Target, a tetratricopeptide repeat protein from Actinomycetes: MPTIYSATPVCSWRADLARAIPLYEATLSDFERVLGADHPHTLTCRNNLAYAYETAGDLGRAIPLFEATLAERERVLGPDHPSTLTSRNNLACAYRAAGDLSRAIPLYEATVSDCERVLGLHHPTTQVVQENLKAAIRRTQPGQRGRVDG

Starting antibody Fv, with heavy (HC) and light (LC) chains each numbered sequentially: VH: EVQLQQSGPGLVKPSQTLSLTCAISGDSTSNGINLWNWIRQSPSRGLEWLGRTDYDDGWYNDYAVSVKSRITINPDTSKNQFSLQLNSVTPEDTAVYYCARIVFVLEGFSLKLAEAVWGQGTMVTVSS VL: QAVVTQPASVSGSPGQSITISCTGTSSDVRYFNYVSWYQQHPGKAPKLIIYEVSKRPSGISYRFSGSKSGNTASLTISGLQAEDEANYYCSSSPNLKSFGGGTKVTVL

Predicted complex (target, then binder):
């Protein structure tokens, strides 16, 4: 069950995602009604819905929602806030999932730089974004060897 | 049971700052969305929401457009209270002022109202 | 954002049932799934008596009931008693941001 302060939804919801997404949409509508569309917790609910769309493979709905969430977090919380940095990573991940490495990689690079400055090199979020950038770069390189089955 | 006790002066001169405090007592829950509101009531305007504060990884304020340039709501967790300041008052600000706590909890995928408690009210007259 | 209107007054005799209407201007009837009703006696703060159209908070008499149809919500007070004489306010949302103009209930 999601809590008001819950983190990004876990993958364990995948089996019921078609049924779960309408419930998440209704939950977001409730938060928008009670707290307003730009309230930090409403933005967390919006991020979680975008993640659910991405997990379902609906990048057409996920990407615009991540973009809107990032813009609003930048306005409300500022560009250096940890939640804003998380939104930048999540958007870059969605671009990568869509095959749009030309947008994903620059966004990962800017986000790694800012995470290192704001959170530090050893912060778990910084390490996650660094690994995501490395993975995105490997997909662009000619001759990048895949795993050899043994 | 949560109770809200208001305090502050009932007479304020024009152009001065109206300041009220709402003290929280009794058993309060930390498991929901807690909205700490100020509302006022006058014969000409009826019930009018002024603003609120709530905590979600930091304090978040939301103010009515009609007073946004003049209002401040401050939580004080050390004193278990929250305050209202309304600057540059005029006789049109004469009203009974209420603080109110509204609590929502997430049950499944729906926000459910869990509590609605009001302070006793403070009559504030703005007059020379 | 839904603006709601209420009658200015309603009266009834002890033991009767009365109904107060709350009519919205919004075309989206889903906004009326969250109507709340408040009772206010003279000199006292408003008290929540109905939320989410028809739910009663703990301690509120079963004589108070709520319903809706389209863009109109209704508060019904059955078995009218002298202590029910008060002002009653509806709101399209429990977040306190919008209230109707109020209905004075008089017990004859």
């Amino acid at each position: 069950m999601p809590t008001i302060y819950s983190a990004t939804p876990v993958c364990s919801w995948r089996a019921d995602l078609a049924r779960a997404i309408p419930l998440y949409e209704a939950t977001l509508s409730d938060f928008e009604r009670v707290l307003g569309a730009d309230h930090p917790h409403t933005l967390t609910c919006r991020n979680n819905l975008a993640y659910a769309y991405e997990t379902a493979g609906d990048l057409g709905r996920a990407i615009p929602l991540f973009e809107a969430t990032l813009a609003e977090r930048e306005r409300v919380l500022g560009p250096d806030h940890p939640s804003t940095l998380t939104s930048r990573n999540n958007l870059a991940c969605a671009y990568r999932a869509a095959g749009d490495l030309s947008r994903a990689i620059p966004l990962y690079e800017a986000t790694v730089s800012d995470c290192e400055r704001v959170l530090g090199l050893h912060h778990p979020t910084t390490q996650v974004v660094q690994e995501n950038l490395k993975a995105a770069i490997r997909r662009t390189q000619p001759g990048q060897r895949g795993r050899v089955d043994g | 049971e949560v109770q809200l006790q208001q305090s502050g002066p009932g007479l304020v001169k024009p152009s001065q700052t109206l300041s009220l405090t709402c003290a929280i007592s009794g058993d309060s829950t930390s498991n929901g969305i807690n909205l700490w509101n100020w509302i006022r009531q006058s014969p000409s305007r009826g019930l009018e929401w002024l603003g609120r504060t709530d905590y979600d990884d930091g304090w978040y304020n939301d103010y009515a457009v009609s007073v946004k340039s003049r209002i401040t709501i401050n939580p004080d967790t050390s004193k278990n209270q929250f305050s209202l300041q309304l600057n540059s008052v005029t006789p049109e600000d004469t009203a009974v002022y209420y603080c109110a706590r509204i609590v929502f909890v997430l049950e499944g995928f729906s926000l459910k109202l869990a509590e609605a408690v009001w302070g006793q009210g403070t009559m504030v007259t703005v007059s020379s | 954002q839904a603006v709601v209107t209420q009658p200015a007054s309603v009266s009834g005799s002890p033991g009767q049932s009365i109904t107060i209407s709350c009519t919205g201007t919004s075309s989206d009837v889903r906004y009326f799934n969250y109507v709340s009703w408040y009772q206010q006696h003279p000199g006292k703060a408003p008290k929540l008596i109905i939320y989410e159209v028809s739910k009663r908070p703990s301690g509120i008499s079963y004589r108070f009931s709520g319903s809706k149809s389209g863009n109109t919500a209704s508060l019904t007070i059955s078995g009218l008693q002298a202590e029910d004489e008060a002002n009653y306010y509806c709101s399209s949302s429990p977040n306190l941001k919008s209230f109707g103009g109020g209905t004075k209930v008089t017990v004859l």

All structures and binding effects described here are computed, not measured.

## Step 1: HC L35A + HC Y60L + LC P94V

HC Tyr60 hydrogen-bonds to target Asp38 and rests against His39 and Pro40. HC Leu35 grazes target Val34 and Leu35, and LC Pro94 grazes target Arg33. With these mutations, predicted binding gets far worse, and the starting design remains the parent. The variant cannot be placed reliably. Losing the tyrosine's ring and hydroxyl is a plausible cause, though not isolated.

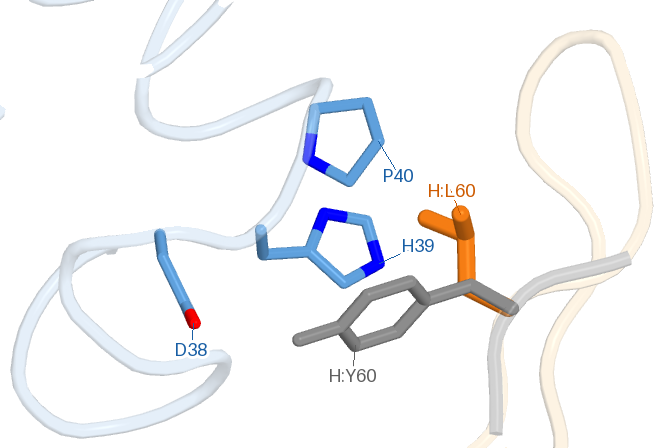
HC Y60L, overlaid on the parent's pose, with target Asp38, His39 and Pro40 (old side chain gray, new orange, target blue). Here and below, any dashes link polar atoms that lie close in one sampled model; the text counts only contacts that most of the models share.

## Step 2: HC D54L + HC Y60H + HC F104Y

HC Asp54 hydrogen-bonds to target His39, HC Tyr60 engages target Asp38 through Pro40, and HC Phe104 contacts target Val34. Adding these mutations should weaken binding, so they are dropped. No dependable complex emerges, perhaps because two hydrogen-bonding partners of the same target loop change at once.

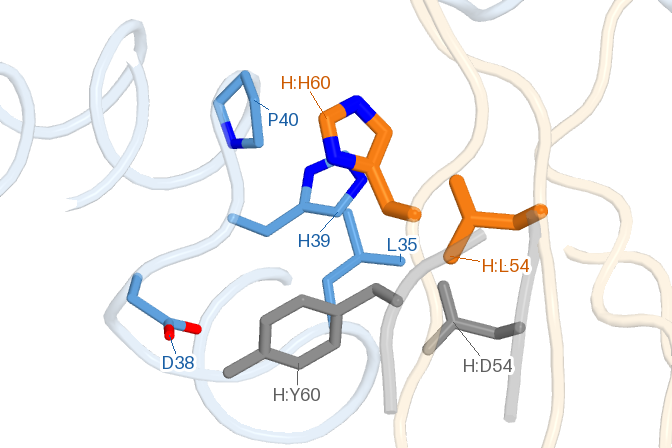
HC D54L + HC Y60H with target Leu35, Asp38, His39 and Pro40.

## Step 3: HC D56Y

HC Asp56 touches target His39 and hydrogen-bonds to the side chain and backbone of His41. The mutant shows enhanced predicted binding and becomes the parent. HC Tyr56 lies against target Pro40 and His41, and HC Ile33 also reaches that histidine. Burying an aromatic face against these rings apparently outweighs the lost hydrogen bonds.

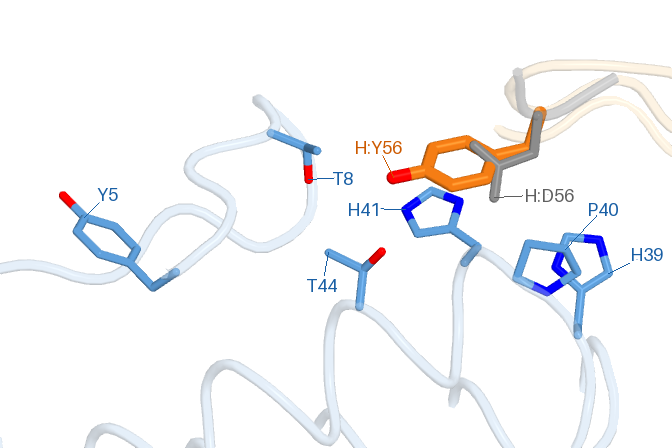
HC D56Y with target His39, Pro40, His41 and Thr44.

## Step 4: HC N31D + HC N34V + HC D57E

None of the original residues contacts the target consistently. With this combination, computed binding gets better, and all three mutations are carried forward. The binder shifts, and HC Glu57 hydrogen-bonds to target Ser83, while the other two remain unengaged. Glutamate's extra reach may explain the gain, although indirect contributions from the accompanying mutations are possible.

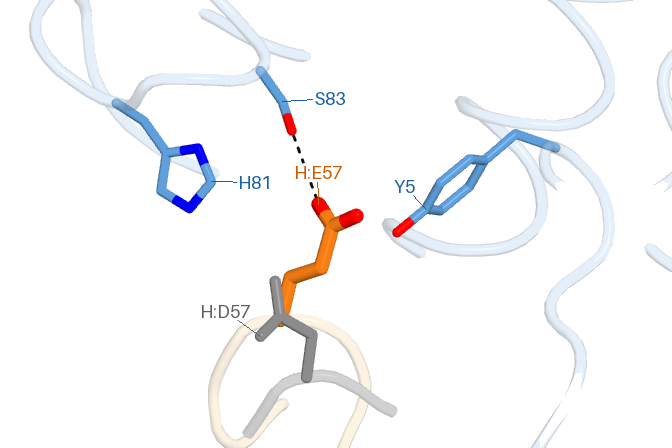
HC D57E with target Tyr5, His81 and Ser83.

## Step 5: HC S28P + HC I102L + HC G108D

These positions have no persistent target contacts in the parent. Adding the mutations should leave binding about the same, and they are not kept. In a shifted pose, HC Pro28 meets target Thr3 and HC Ser110 hydrogen-bonds to target Asp30, but HC Arg52 loses its bond to the target Val34 backbone. Gains and losses may cancel.

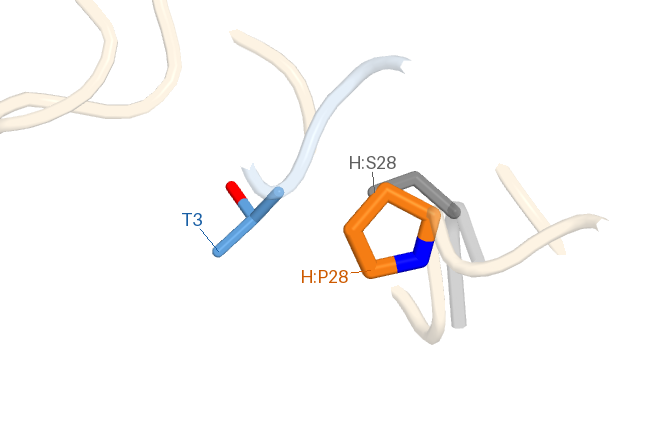
HC S28P with target Thr3, the parent overlaid on the new pose.

## Step 6: HC L106Q

HC Leu106 lightly brushes target Thr27 and Phe31. The mutant has diminished predicted binding and is discarded. HC Gln106 gains a hydrogen bond to the target Pro9 backbone, but this probably fails to repay the cost of stripping water from an amide near a hydrophobic surface.

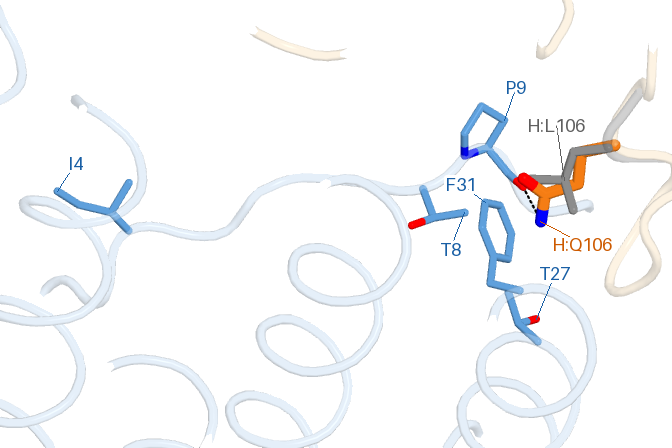
HC L106Q with target Pro9, Thr27 and Phe31.

## Step 7: HC E57R + HC F109I + HC L111Y

HC Glu57 hydrogen-bonds to target Ser83. HC Phe109 contacts target Leu23 and Tyr24, and HC Leu111 sits against target Asp30, Phe31 and Val34; their backbones bond to target Thr27 and Asp30, respectively. Here, modelled binding gets much worse, and the parent stands. No reliable pose is found. Tyrosine may overfill the leucine's site, but the charge reversal or lost phenyl ring could also matter.

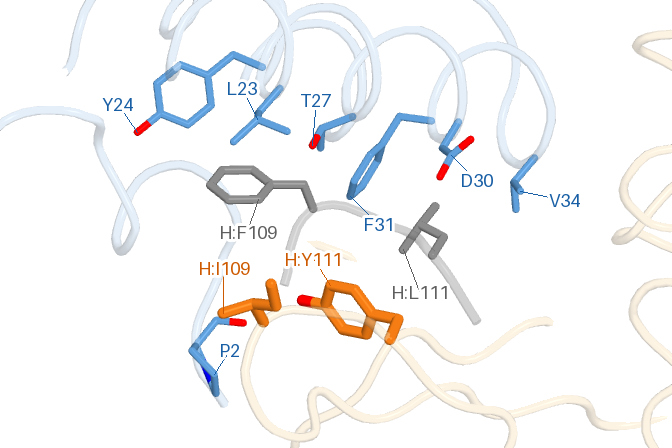
HC F109I + HC L111Y, overlaid on the parent's pose, with target Leu23, Tyr24, Thr27, Asp30, Phe31 and Val34.

## Step 8: HC D31T + HC Y56K + HC S110L

HC Tyr56 contacts target Pro40 and His41 and, in this parent, hydrogen-bonds to Thr44. HC Ser110 skims target Asp30, and HC Asp31 has no steady partner. These mutations should make binding far weaker and are rejected. HC Lys56 still reaches target Pro40 and His41 but not Thr44. The pose moves, HC Leu110 presses on target Asp30, and HC Arg52 loses its bond to target Val34. Removing the aromatic ring and placing leucine against a carboxylate are both plausible penalties.

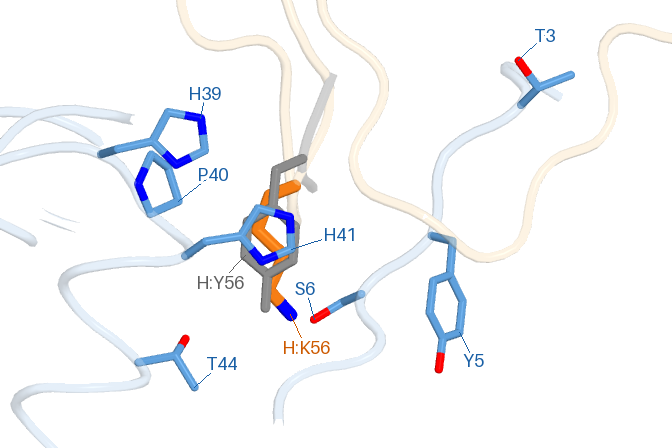
HC Y56K with target His39, Pro40, His41 and Thr44.

## Step 9: HC S28P

HC Ser28, which lacks a stable target contact, now changes alone. Predicted binding is essentially preserved, and the parent is retained. As the binder repositions, HC Pro28 touches target Thr3 and Ile4, and HC Tyr55 touches target Tyr5. Contacts with this N-terminal stretch seem to add little.

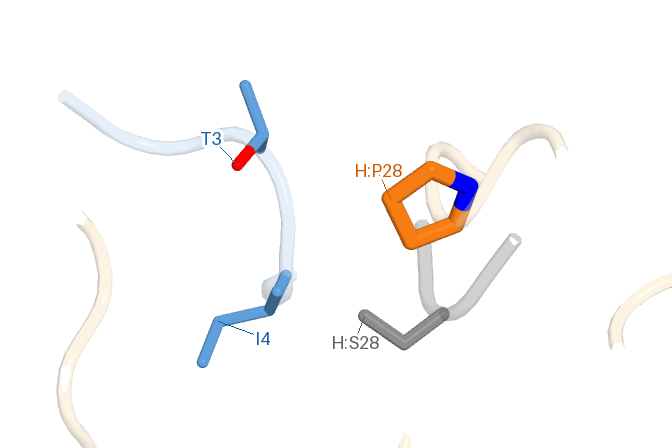
HC S28P with target Thr3 and Ile4.

## Step 10: HC D54S + HC F109L + LC Y34T

HC Asp54 hydrogen-bonds to target His39, HC Phe109 engages target Leu23, Tyr24 and Thr27, and LC Tyr34 bonds to target Asp30 and Arg33. With these mutations, computed binding stays roughly where it was, and none is adopted. In the adjusted pose, HC Ser54 keeps the histidine bond, HC Leu109 contacts target Trp13 and Leu23, and LC Thr34 only grazes target Arg33. The HC replacements appear to preserve the necessary chemistry, while new contacts, including HC Leu111 with target Leu35, may offset the lost bonds.

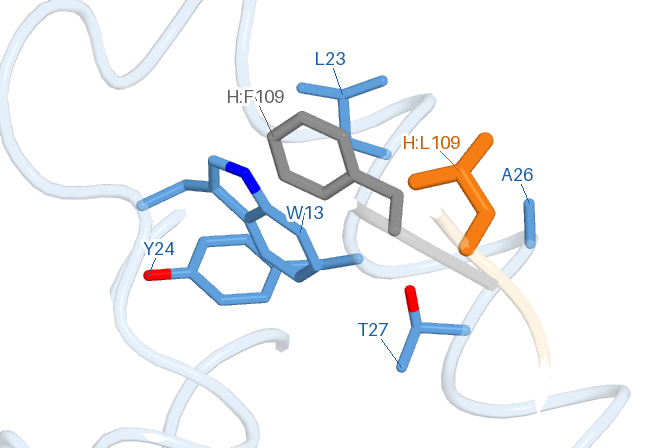
HC F109L with target Trp13, Leu23, Tyr24 and Thr27.

## Step 11: HC F104L + HC A114R + LC S93L

Of the original residues, only HC Phe104 consistently touches the target, at Val34. Adding these mutations should make little difference to binding, so the parent stays. The pose shifts, leaving HC Leu104 in marginal contact with target Val34 and Leu35, and LC Leu93 with target Arg33. HC Arg114 finds no partner. The phenyl ring seems dispensable, though new contacts between HC Glu57 and target His81 may compensate.

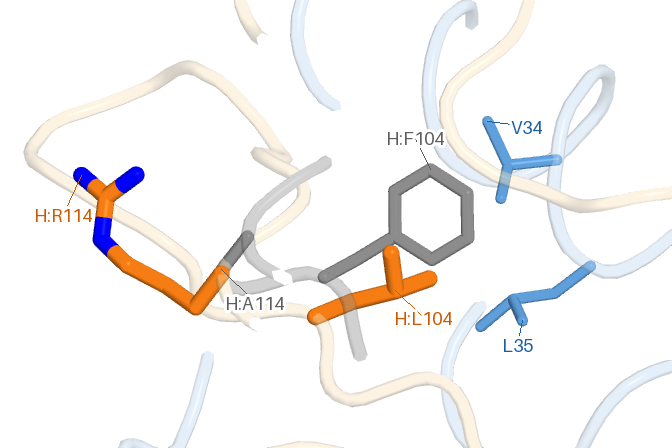
HC F104L + HC A114R with target Val34 and Leu35.

## Step 12: HC V105K

HC Val105 makes no lasting target contact. The mutant's predicted binding is largely unchanged, and it is not carried forward. HC Lys105 also stays off the target, which probably explains the tolerance, although LC Tyr34 loses its hydrogen bond to target Asp30.

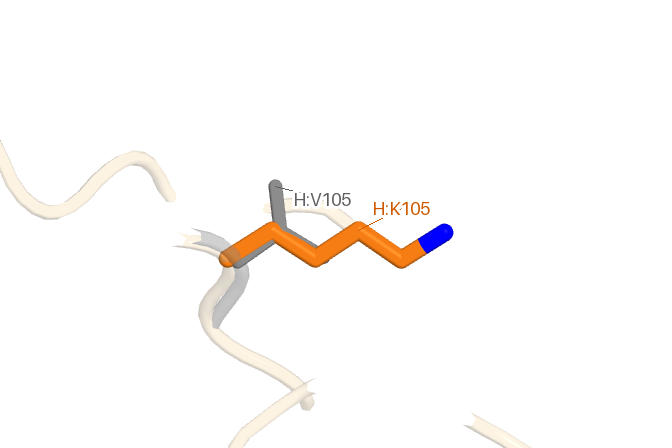
HC V105K, with no target residue close enough to draw.

## Step 13: HC G58V + HC F104L + HC E107I

HC Phe104 rests on target Val34, whereas HC Gly58 and HC Glu107 have no steady partners. With this set, modelled binding gets better, and the variant becomes the parent. HC Val58 meets target Leu77, HC Leu104 makes only glancing contacts, and HC Ile107 remains unengaged. A shift brings HC Glu57 against target Leu77 and His81 while drawing HC Ile33 away from target Phe31 and Leu35. The hydrophobic pairing at Leu77 is a likely contributor, but it is not tested alone.

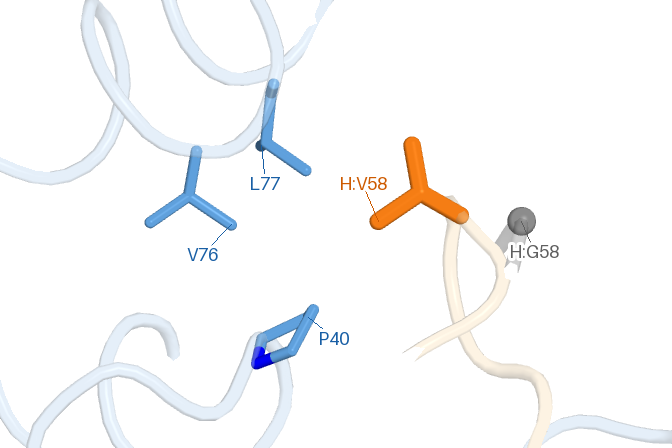
HC G58V with target Pro40, Val76 and Leu77.

## Step 14: HC I33V + HC Y60E + HC L106Y

HC Ile33 touches target His41, HC Tyr60 spans target Asp38 through Pro40, and HC Leu106 now contacts target Val10 and Phe31. These mutations should weaken binding greatly and are dropped. The complex cannot be modelled with confidence. Glutamate would remove the ring and could repel target Asp38, though the other mutations may share responsibility.

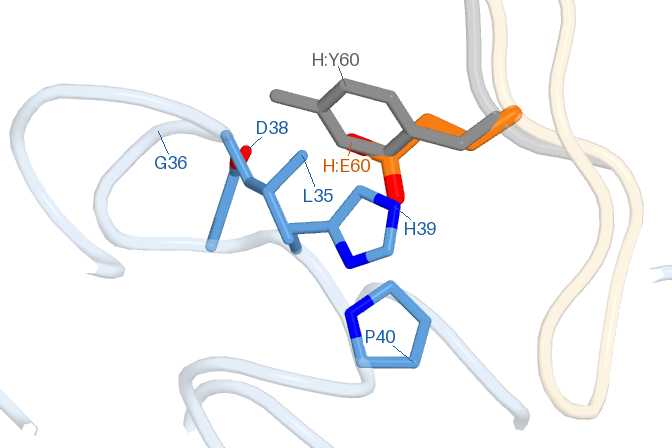
HC Y60E with target Asp38, His39 and Pro40.

## Step 15: HC Y55R

HC Tyr55 has no consistent target contact. The mutant shows diminished predicted binding, and the parent is kept. HC Arg55 is likewise unengaged. Elsewhere, HC Phe109 loses its packing against target Thr27, while other contacts form, including a bond from HC Tyr56 to target Thr44. The contacts do not clearly explain the decline.

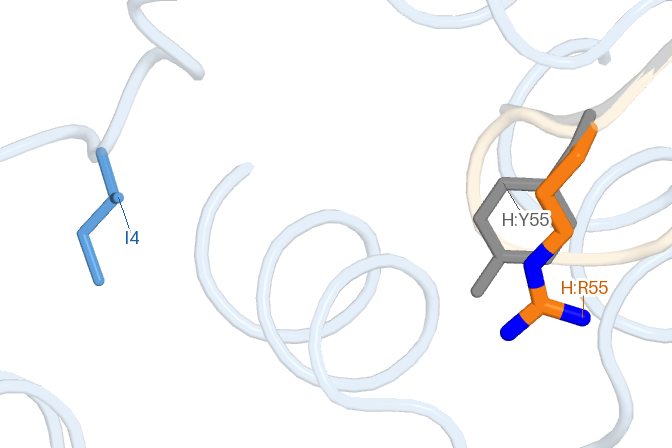
HC Y55R with target Ile4.

## Step 16: HC D54A + HC Y60S + HC L111V

HC Asp54 and HC Tyr60 hydrogen-bond to target His39 and Asp38, respectively, and HC Leu111 nestles against target Phe31, Val34 and Leu35. With all three shortened, predicted binding gets far worse, and the variant is rejected. No trustworthy pose remains, plausibly because both the polar loop and the hydrophobic patch lose partners.

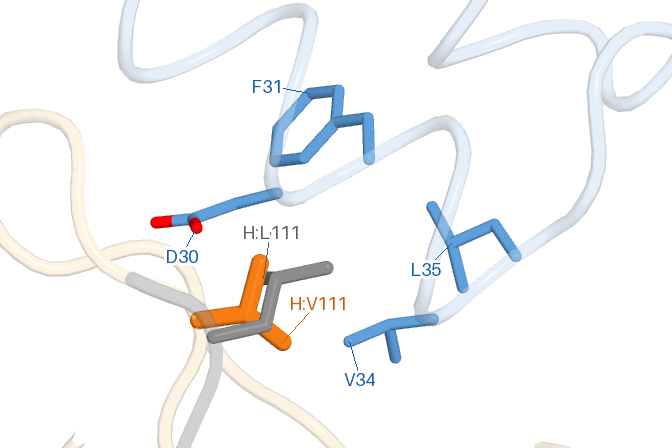
HC L111V with target Asp30, Phe31, Val34 and Leu35.

## Resulting design and target preferences

The best design comes from step 13 and is predicted to bind far better than the start. It carries N31D + N34V + D56Y + D57E + G58V + F104L + E107I, all in HC.

Final sequence: VH: EVQLQQSGPGLVKPSQTLSLTCAISGDSTSDGIVLWNWIRQSPSRGLEWLGRTDYYEVWYNDYAVSVKSRITINPDTSKNQFSLQLNSVTPEDTAVYYCARIVLVLIGFSLKLAEAVWGQGTMVTVSS VL: QAVVTQPASVSGSPGQSITISCTGTSSDVRYFNYVSWYQQHPGKAPKLIIYEVSKRPSGISYRFSGSKSGNTASLTISGLQAEDEANYYCSSSPNLKSFGGGTKVTVL

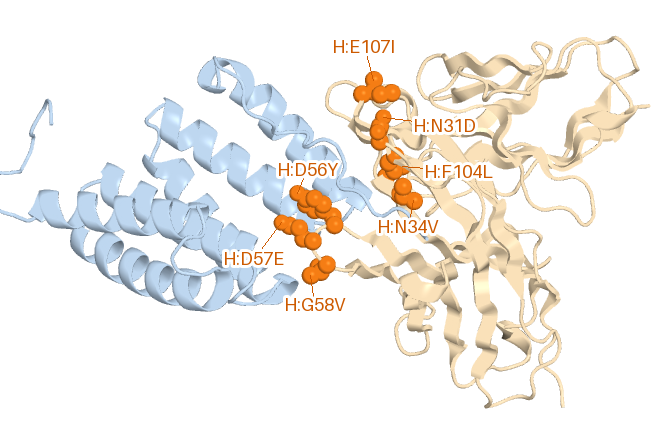
The final complex, with the target pale blue, the binder pale orange and mutated side chains as orange spheres.

The predictions favor a binder that covers target Asp38 through His41 with aromatic and hydrogen-bonding groups. Tyrosine at HC 56 is the only gain isolated by a single mutation. HC Tyr60 also appears important: every variant replacing it fares worse, although each carries other mutations. HC 54 seems to need a partner for target His39, either aspartate or serine. Nearby, HC Glu57 and HC Val58, each introduced in a favorable combination, extend the interface to target Leu77, His81 and Ser83.

Along the target helix from Leu23 to Leu35, the models favor hydrophobic side chains: leucine at HC 106 and 111, and phenylalanine or leucine at HC 109. LC Tyr34 supplies hydrogen bonds here but appears replaceable, and the changes tried at HC 28 and 105 offer little.

The predictions argue against glutamine at HC 106 and arginine at HC 55. Less directly, they discourage resizing HC Leu111, making HC 54 nonpolar, or giving up either tyrosine at HC 56 and 60.